# A minibinder against a Nocardia HEPN domain protein

The target is the SAV-6107-like HEPN domain-containing protein from Nocardia.

Target sequence: MARSVRPTVTERLDAAAELLDGTVTDAGGLWSRATVWILRIALEQAVDGLWARISPPLARCSMRAQLLALETCAGPELAGRVAGLWAVLSRSGHHLDSEPAPTVGELRDWYDETARLAEELDRIGTAGVPAVFSRPRPPRSNRSAAARRRRR

Starting binder: SPEDVTAKEEEDVKAMYFFAKELVKALEKGGLNLTKGDILVLRDFADILLAFADEWFEPAEQEIIERLAKLYEESKAVYEASQ

Predicted complex (target, then binder):
């Protein structure tokens, strides 16, 4: 009967892509702003999903707390990219009448980065190397045998 | 079950409500032949806003949230009938 209770990260990204392709029936910028919200929800879901896999209590914390902790398992570079994109999407989603809607070019850039970050975050939790993630430290490389960061 | 709504902040849900009012206005004027992606957007907004409706919204706002949820269901039905 019902197949899924909630959309996946991939389904939300697909929805964003459809909106960007101009399949939206909206006149003006309304659907572009809705796209910002869907991208933010997808990014947050990817971060929640990571913490749900390696430290479930953190998945129940605020997104700000989850992002502050992210460096410990993703390193400063990836954590910075995630936090930076999240901040941009959050500000754009809290639209005020005095602020312009995002451009199509900005939305495409944000879409591409959201998709890349979601894949990178997914690799941390699905690499099959629990020993690499046994401590809240950002190692240079997985130290467990045959690290499973999507690769051998 | 409403698992999509965990870890949401009130200020974010209120901002989503602001956009939901505009979506309702647009959809009531423009019709319901929406893409699958558009319908998923409506689902996310409706699910999140409904989960916090009693807690964070006044009755007049709750009515707008219910109108959004109804528009989602109607647009989904139109889409499915066209498949």
């Amino acid at each position: 009967m019902a197949r899924s209770v909630r959309p996946t990260v991939t389904e939300r990204l697909d929805a964003a892509a459809e909106l960007l392709d101009g399949t939206v029936t909206d006149a003006g910028g309304l659907w572009s702003r809705a796209t910002v919200w869907i991208l933010r929800i997808a990014l947050e879901q990817a971060v929640d999903g990571l913490w749900a896999r390696i430290s479930p209590p953190l998945a129940r914390c605020s997104m700000r707390a989850q992002l502050l902790a992210l460096e410990t398992c993703a390193g400063p570079e990836l954590a910075g990219r995630v936090a930076g994109l999240w901040a941009v999407l959050s500000r754009s989603g809290h639209h005020l009448d005095s602020e312009p809607a995002p451009t199509v070019g900005e939305l495409r850039d944000w879409y591409d980065e959201t998709a890349r970050l979601a894949e990178e975050l997914d690799r941390i939790g699905t690499a099959g190397v629990p020993a690499v993630f046994s401590r809240p430290r950002p190692p240079r490389s997985n130290r467990s045998a045959a690290a499973r960061r999507r690769r051998r | 079950s409403p698992e999509d709504v965990t870890a949401k902040e009130e200020e974010d849900v209120k901002a989503m409500y602001f956009f939901a009012k505009e979506l309702v206005k647009a959809l009531e004027k423009g019709g319901l032949n929406l893409t699958k992606g558009d319908i998923l957007v409506l689902r996310d907004f409706a699910d999140i806003l409904l989960a916090f409706a009693d807690e964070w919204f006044e009755p007049a706002e709750q009515e707008i949230i219910e109108r959004l949820a109804k528009l989602y269901e109607e647009s989904k039905a139109v889409y499915e009938a066209s498949q």

Every verdict on binding comes from a predicted interface score, and the structures too are computed rather than measured.

## The binder's interface helices and N-terminal loop

Round 1 applies G37R/D44F to the starting binder, the first parent, and the result is far inferior by the score. Both positions lie in binder helix 2. In the parent, G37 makes a backbone hydrogen bond to target E18, while D44 forms a salt bridge with target R12 and rests against target I38. The variant cannot be placed reliably, so its contacts are unknown. Arginine may crowd a close backbone approach, and phenylalanine cannot pair with a charge, but the two effects are not separated.

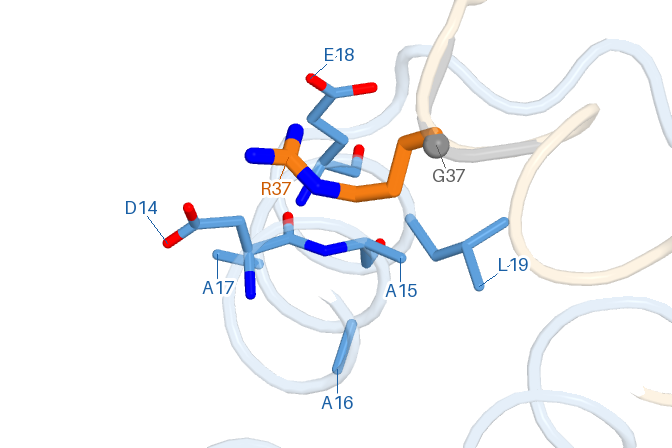
G37R near target A15 and E18, with the variant laid onto the parent's pose, the old residue in gray, the new one in orange and target residues in blue. The close-ups each come from a single predicted structure, whose polar contacts are dashed; a bond that most other predictions lack is treated as absent in the text.

Round 2, D4W/V41H, also scores as far inferior. Binder D4, in the N-terminal loop, pairs with target R6 in the parent, and V41 of helix 2 sits against target W31 and I38. No dependable complex emerges for the variant. Losing the charge pair could be responsible, as could forcing a larger, polar ring into a hydrophobic site.

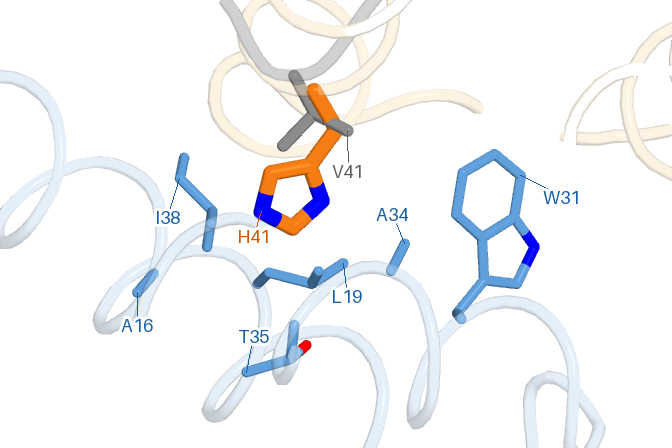
V41H among target L19, W31, A34 and I38.

In round 3, E11L/E22F leaves the design far inferior to the parent by the score. Within binder helix 1, E11 lies against target H94 and E22 only grazes target L30. The variant's position is uncertain, and such modest contacts do not readily explain so large a drop.

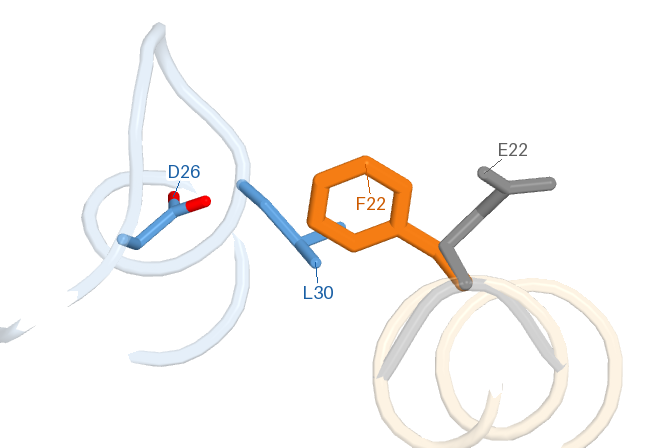
E22F beside target D26 and L30, with the variant laid onto the parent's pose.

Round 4 combines L23P/F45Y, and the score rates it far inferior. The parent's L23, in helix 1, covers target L30 and W31, and its F45, in helix 2, meets target W37. The prediction settles on no clear arrangement for the variant. Proline tends to break helices, and tyrosine brings a hydroxyl to a nonpolar contact, so either mutation could be at fault.

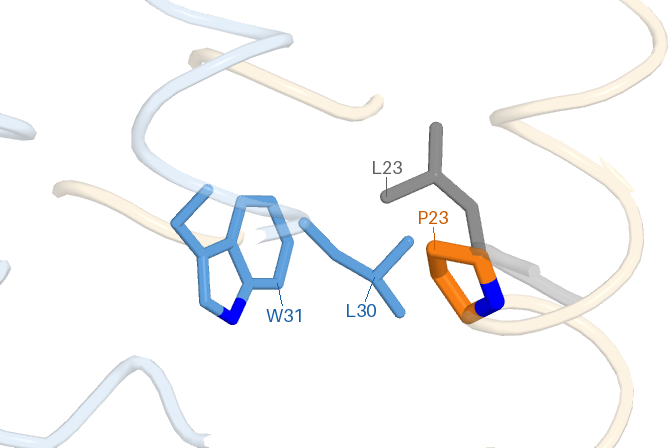
L23P next to target L30 and W31.

## The site at target R12

Round 5 tests D44A alone, which is far inferior by the score. Alanine gives up the salt bridge to target R12 and has less reach toward target I38, and the binder no longer docks convincingly. Since alanine suits a helix well, the lost interaction is a likelier cause than a damaged fold.

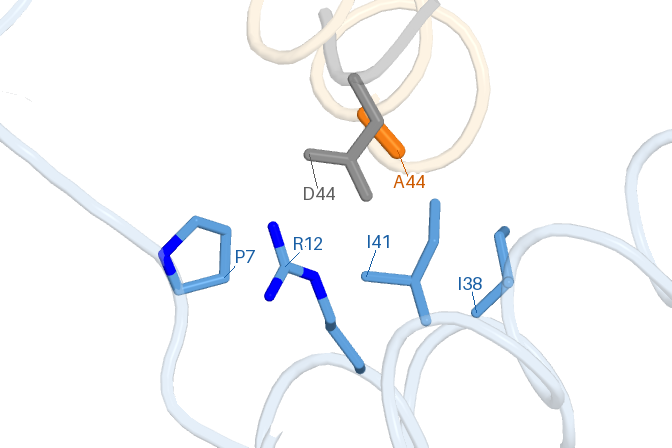
D44A with target P7, R12, I38 and I41.

With D44M in round 6, the score again marks the variant as far inferior. Methionine is long and flexible enough that it might replace the packing of binder D44 against target R12 and I38, yet no trustworthy complex results. Small, flexible and aromatic nonpolar residues have now all fared badly here, the aromatic one alongside a second mutation. The shared loss is the carboxylate, which suggests that this site needs a partner for the charge of R12.

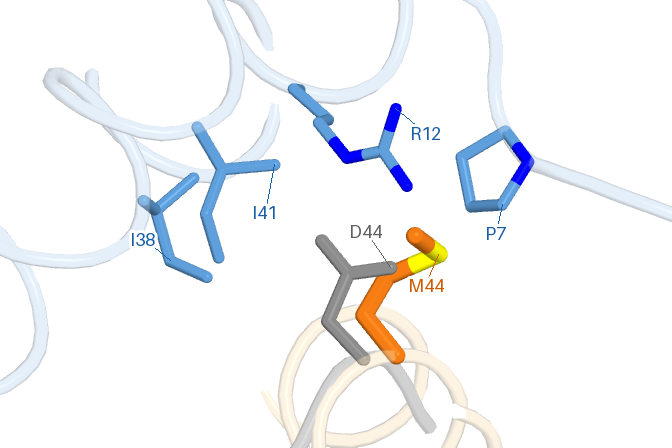
D44M with target P7, R12, I38 and I41, the variant laid onto the parent's pose.

## The patch around target L30 and W37

Round 7 introduces L23F/F45V, a pair far inferior by the score. Binder L23, which contacts target L30 and W31, grows larger, while binder F45, which contacts target W37, shrinks to a branched residue less suited to a helix. The new contacts cannot be read with confidence. Both replacements are hydrophobic, so size or shape probably matters at one or both positions.

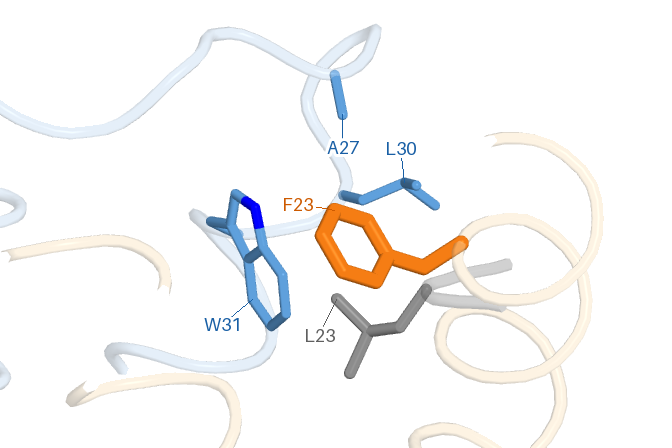
L23F near target A27, L30 and W31.

The round 8 variant, D4N/F19D, is far inferior by the score as well. Asparagine removes the charge that binder D4 offers target R6. Aspartate puts a charge in helix 1 where the ring of F19 lies across target L30, R33 and W37. Burying a carboxylate there should be costly, but with paired mutations and no reliable model, that remains an inference.

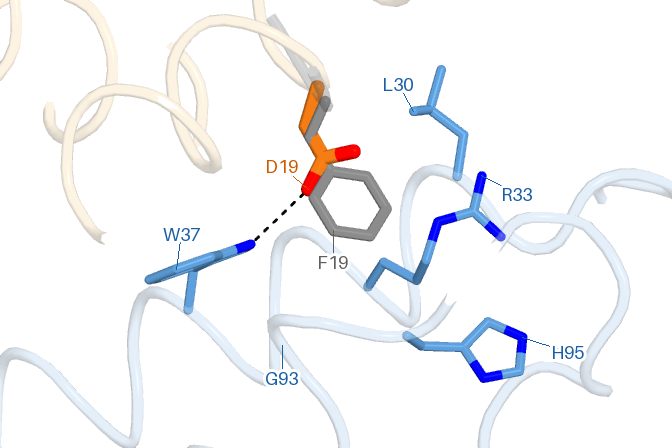
F19D among target L30, R33, W37 and G93.

## The rim of the interface

Round 9 makes the single mutation N33Y, and by the score it is far inferior. Binder position 33 lies in the loop between helices 1 and 2, and neither residue holds a consistent contact with the target. The contacts therefore do not explain the result. Asparagine readily adopts unusual turn geometries, so it may help the loop position the helices.

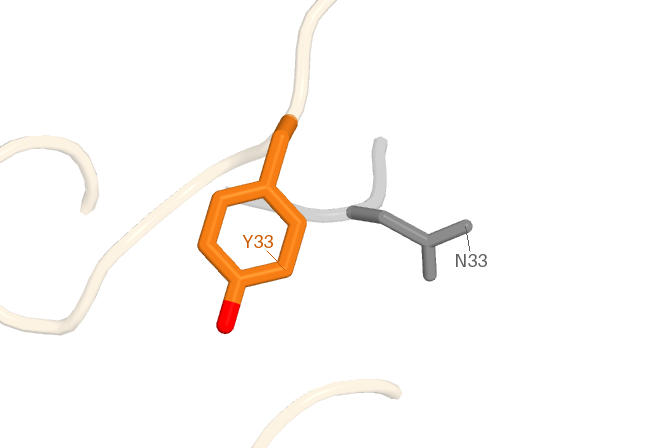
N33Y, with the parent laid onto the new pose and no target residue close enough to draw.

F18K, in round 10, is superior by the score and becomes the parent. Binder F18, in helix 1, only brushes target D97, and the lysine has no lasting target contact. Elsewhere, binder L40 gains packing against target I38, binder V41 loses its contact with target W31, and binder E22 comes near the like charge of D97. Lysine may suit an exposed position near acidic residues, though no direct contact accounts for the gain.

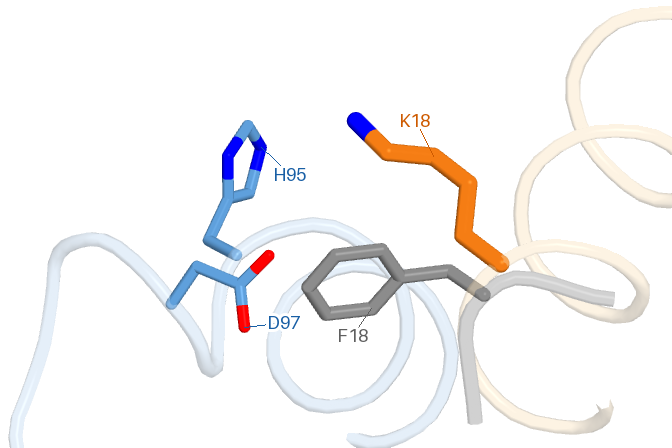
F18K near target H95 and D97.

## The face around target W37 and the target's N-terminal segment

Round 11 adds F19Y, which is inferior to the new parent by the score. Binder F19 nestles against target L30, R33, A34 and W37. Tyrosine keeps R33 and W37 and adds a hydrogen bond to R33, but gives up L30 and A34. Binder E22 also loses its salt bridge to R33, while binder V41 regains target W31. The hydroxyl may draw the ring out of its nonpolar seat, at a cost the new hydrogen bond does not repay.

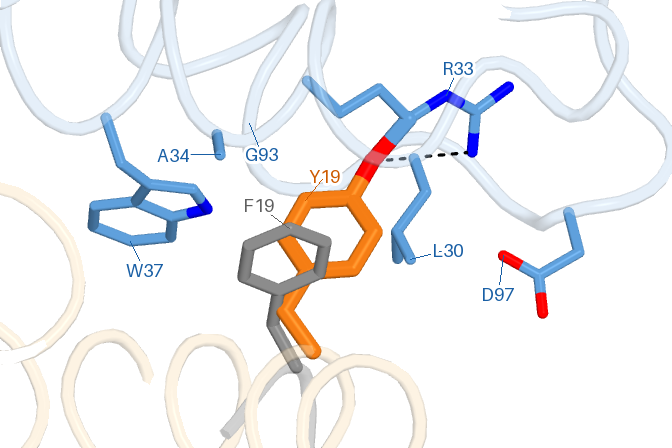
F19Y among target L30, R33, A34 and W37.

In round 12, the score places V5D/R43E as inferior. Binder R43, in helix 2, hydrogen bonds to the backbone of target V5 and leans on target P7, despite the nearby positive charge of target R3. Glutamate cannot donate that hydrogen bond and keeps only P7. In the binder's loop, V5 skims target R6, whereas D5 lies against target S62. The whole binder shifts, and its D4, T6 and K8 lose polar links to target R6, D48 and E44, respectively. Its K8 now meets target R64 and its V41 target W31, apparently without making up for those losses. Neither mutation can be blamed alone.

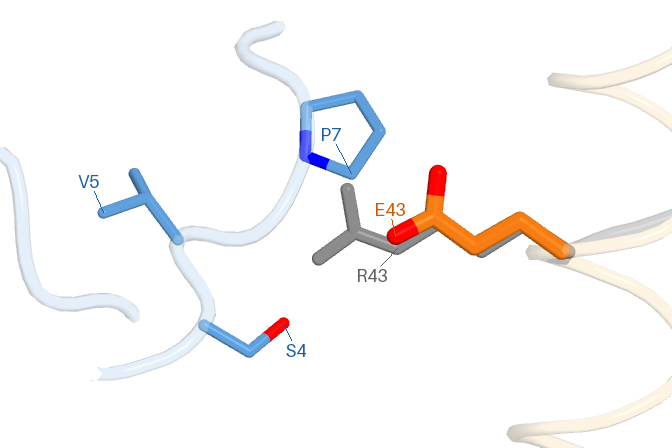
R43E beside target S4, V5 and P7, with the parent laid onto the new pose.

Round 13, A15S/F19M, scores about level with the parent, which is kept. In binder helix 1, A15 touches target W37 and H94, and serine retains only H94. Methionine at position 19 loses target L30 but holds R33, A34 and W37. Unlike tyrosine or aspartate, it is nonpolar throughout, which may be why it is tolerated. The salt bridge from binder E22 to target R33 disappears here too, so its loss is a doubtful explanation for round 11.

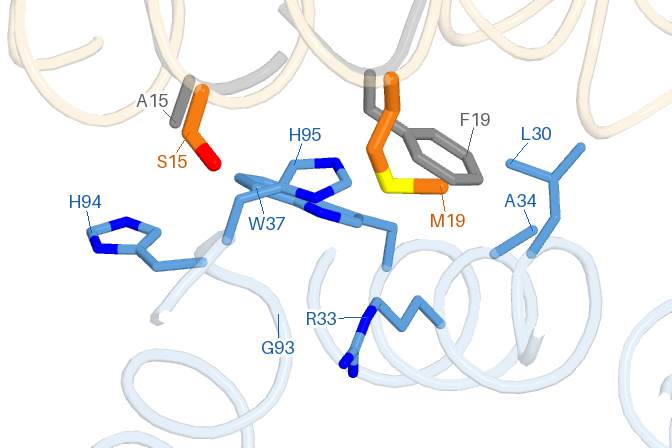
A15S and F19M with target L30, R33, A34, W37 and H94.

Round 14 brings A7I/D38V, which is superior by the score, and both mutations join F18K in the parent. In the binder's loop, A7 makes only glancing contact with target residues R60 to M63, whereas I7 settles against target W37, R40 and I41. In helix 2, V38 lies on target W31 as D38 does, but without holding a charge against the aromatic ring. Binder T6 and K8 lose their polar links to target D48 and E44, and binder L40 loses target I38. Better hydrophobic coverage plausibly outweighs these losses, although the share of each mutation is unknown.

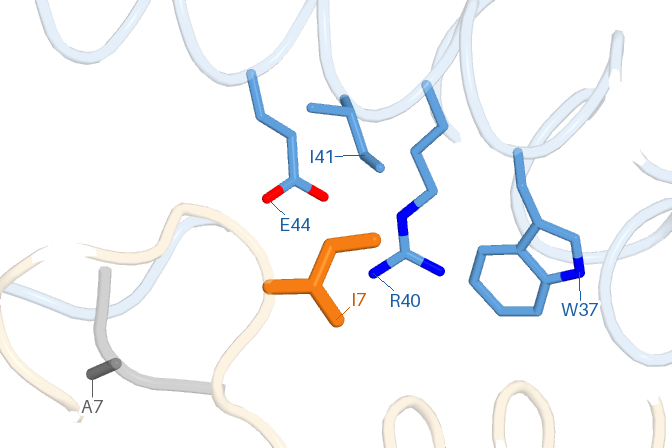
A7I with target W37, R40, I41 and E44, the earlier binder laid onto the new pose.

## The target loop at H94 and D97

Round 15 applies the reversal K18F, and the score is essentially unchanged, so K18 stays. Neither residue keeps a regular contact with the target, and binder E22 loses its salt bridge to target R33 at no evident cost. The advantage of lysine in round 10 thus seems to depend on the rest of the binder.

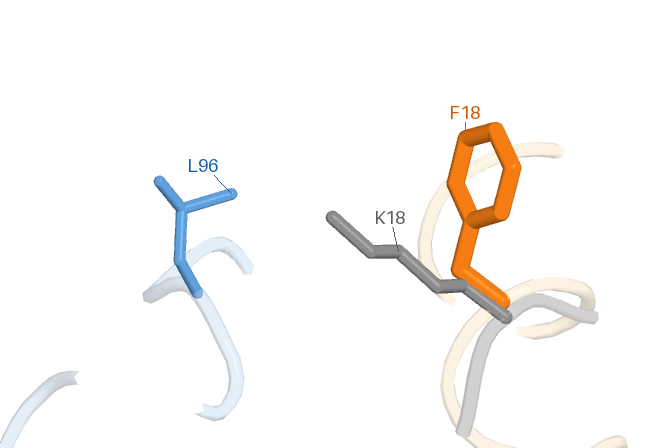
K18F near target L96.

E11R, in round 16, is neither superior nor inferior by the score and is not carried forward. At this position in binder helix 1, both glutamate and arginine lie against target H94, and arginine also approaches the like charge of target R64. Tolerance of a charge reversal suggests that the contact does not rely on the sign of the charge. The leucine of round 3 came with another mutation, so its own effect remains unknown.

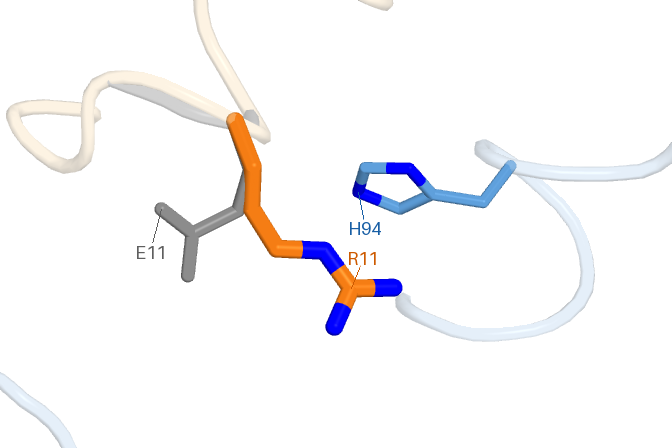
E11R beside target H94.

## The interface as a whole

The best design is the round 14 variant, which carries A7I/F18K/D38V. It is far superior to the starting binder by the score, and its interface is predicted with confidence.

Final binder: SPEDVTIKEEEDVKAMYKFAKELVKALEKGGLNLTKGVILVLRDFADILLAFADEWFEPAEQEIIERLAKLYEESKAVYEASQ

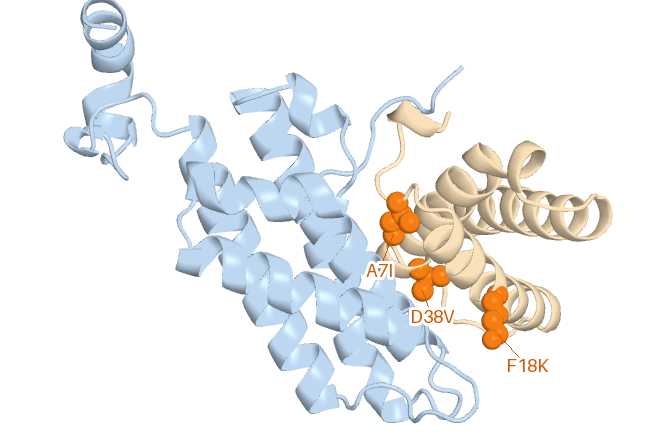
The final complex, with the target in pale blue, the binder in pale orange and the side chains changed by A7I/F18K/D38V as orange spheres.

The predictions favor a binder that covers the target's hydrophobic face at L30, W31, A34, W37, I38 and I41 with well-fitted nonpolar side chains. Binder I7, A15, M16 and F45 surround target W37, binder L23 and V38 cover target W31, and binder V41 reaches target L19, A34 and I38. Binder position 19 suits phenylalanine, or methionine when paired with A15S.

Beside this face, the predictions favor aspartate at binder position 44 to pair with target R12, the clearest single requirement among the contacts. With less direct evidence, they favor keeping binder G37 close to target E18 and binder R43 on the backbone of target V5. Binder D12 links target R40 and H94, and binder L40 lies against target P7, R12 and A15, though neither is varied. Binder positions 11 and 18 allow some latitude.

The predictions disfavor a nonpolar residue at binder position 44, a hydroxyl or probably a charge at 19, and tyrosine in place of the loop residue N33. The paired mutations also counsel caution with proline in helix 1, a polar ring at 41, changes of size at 23 and 45, and replacing both E11 and E22 of the binder with hydrophobic residues.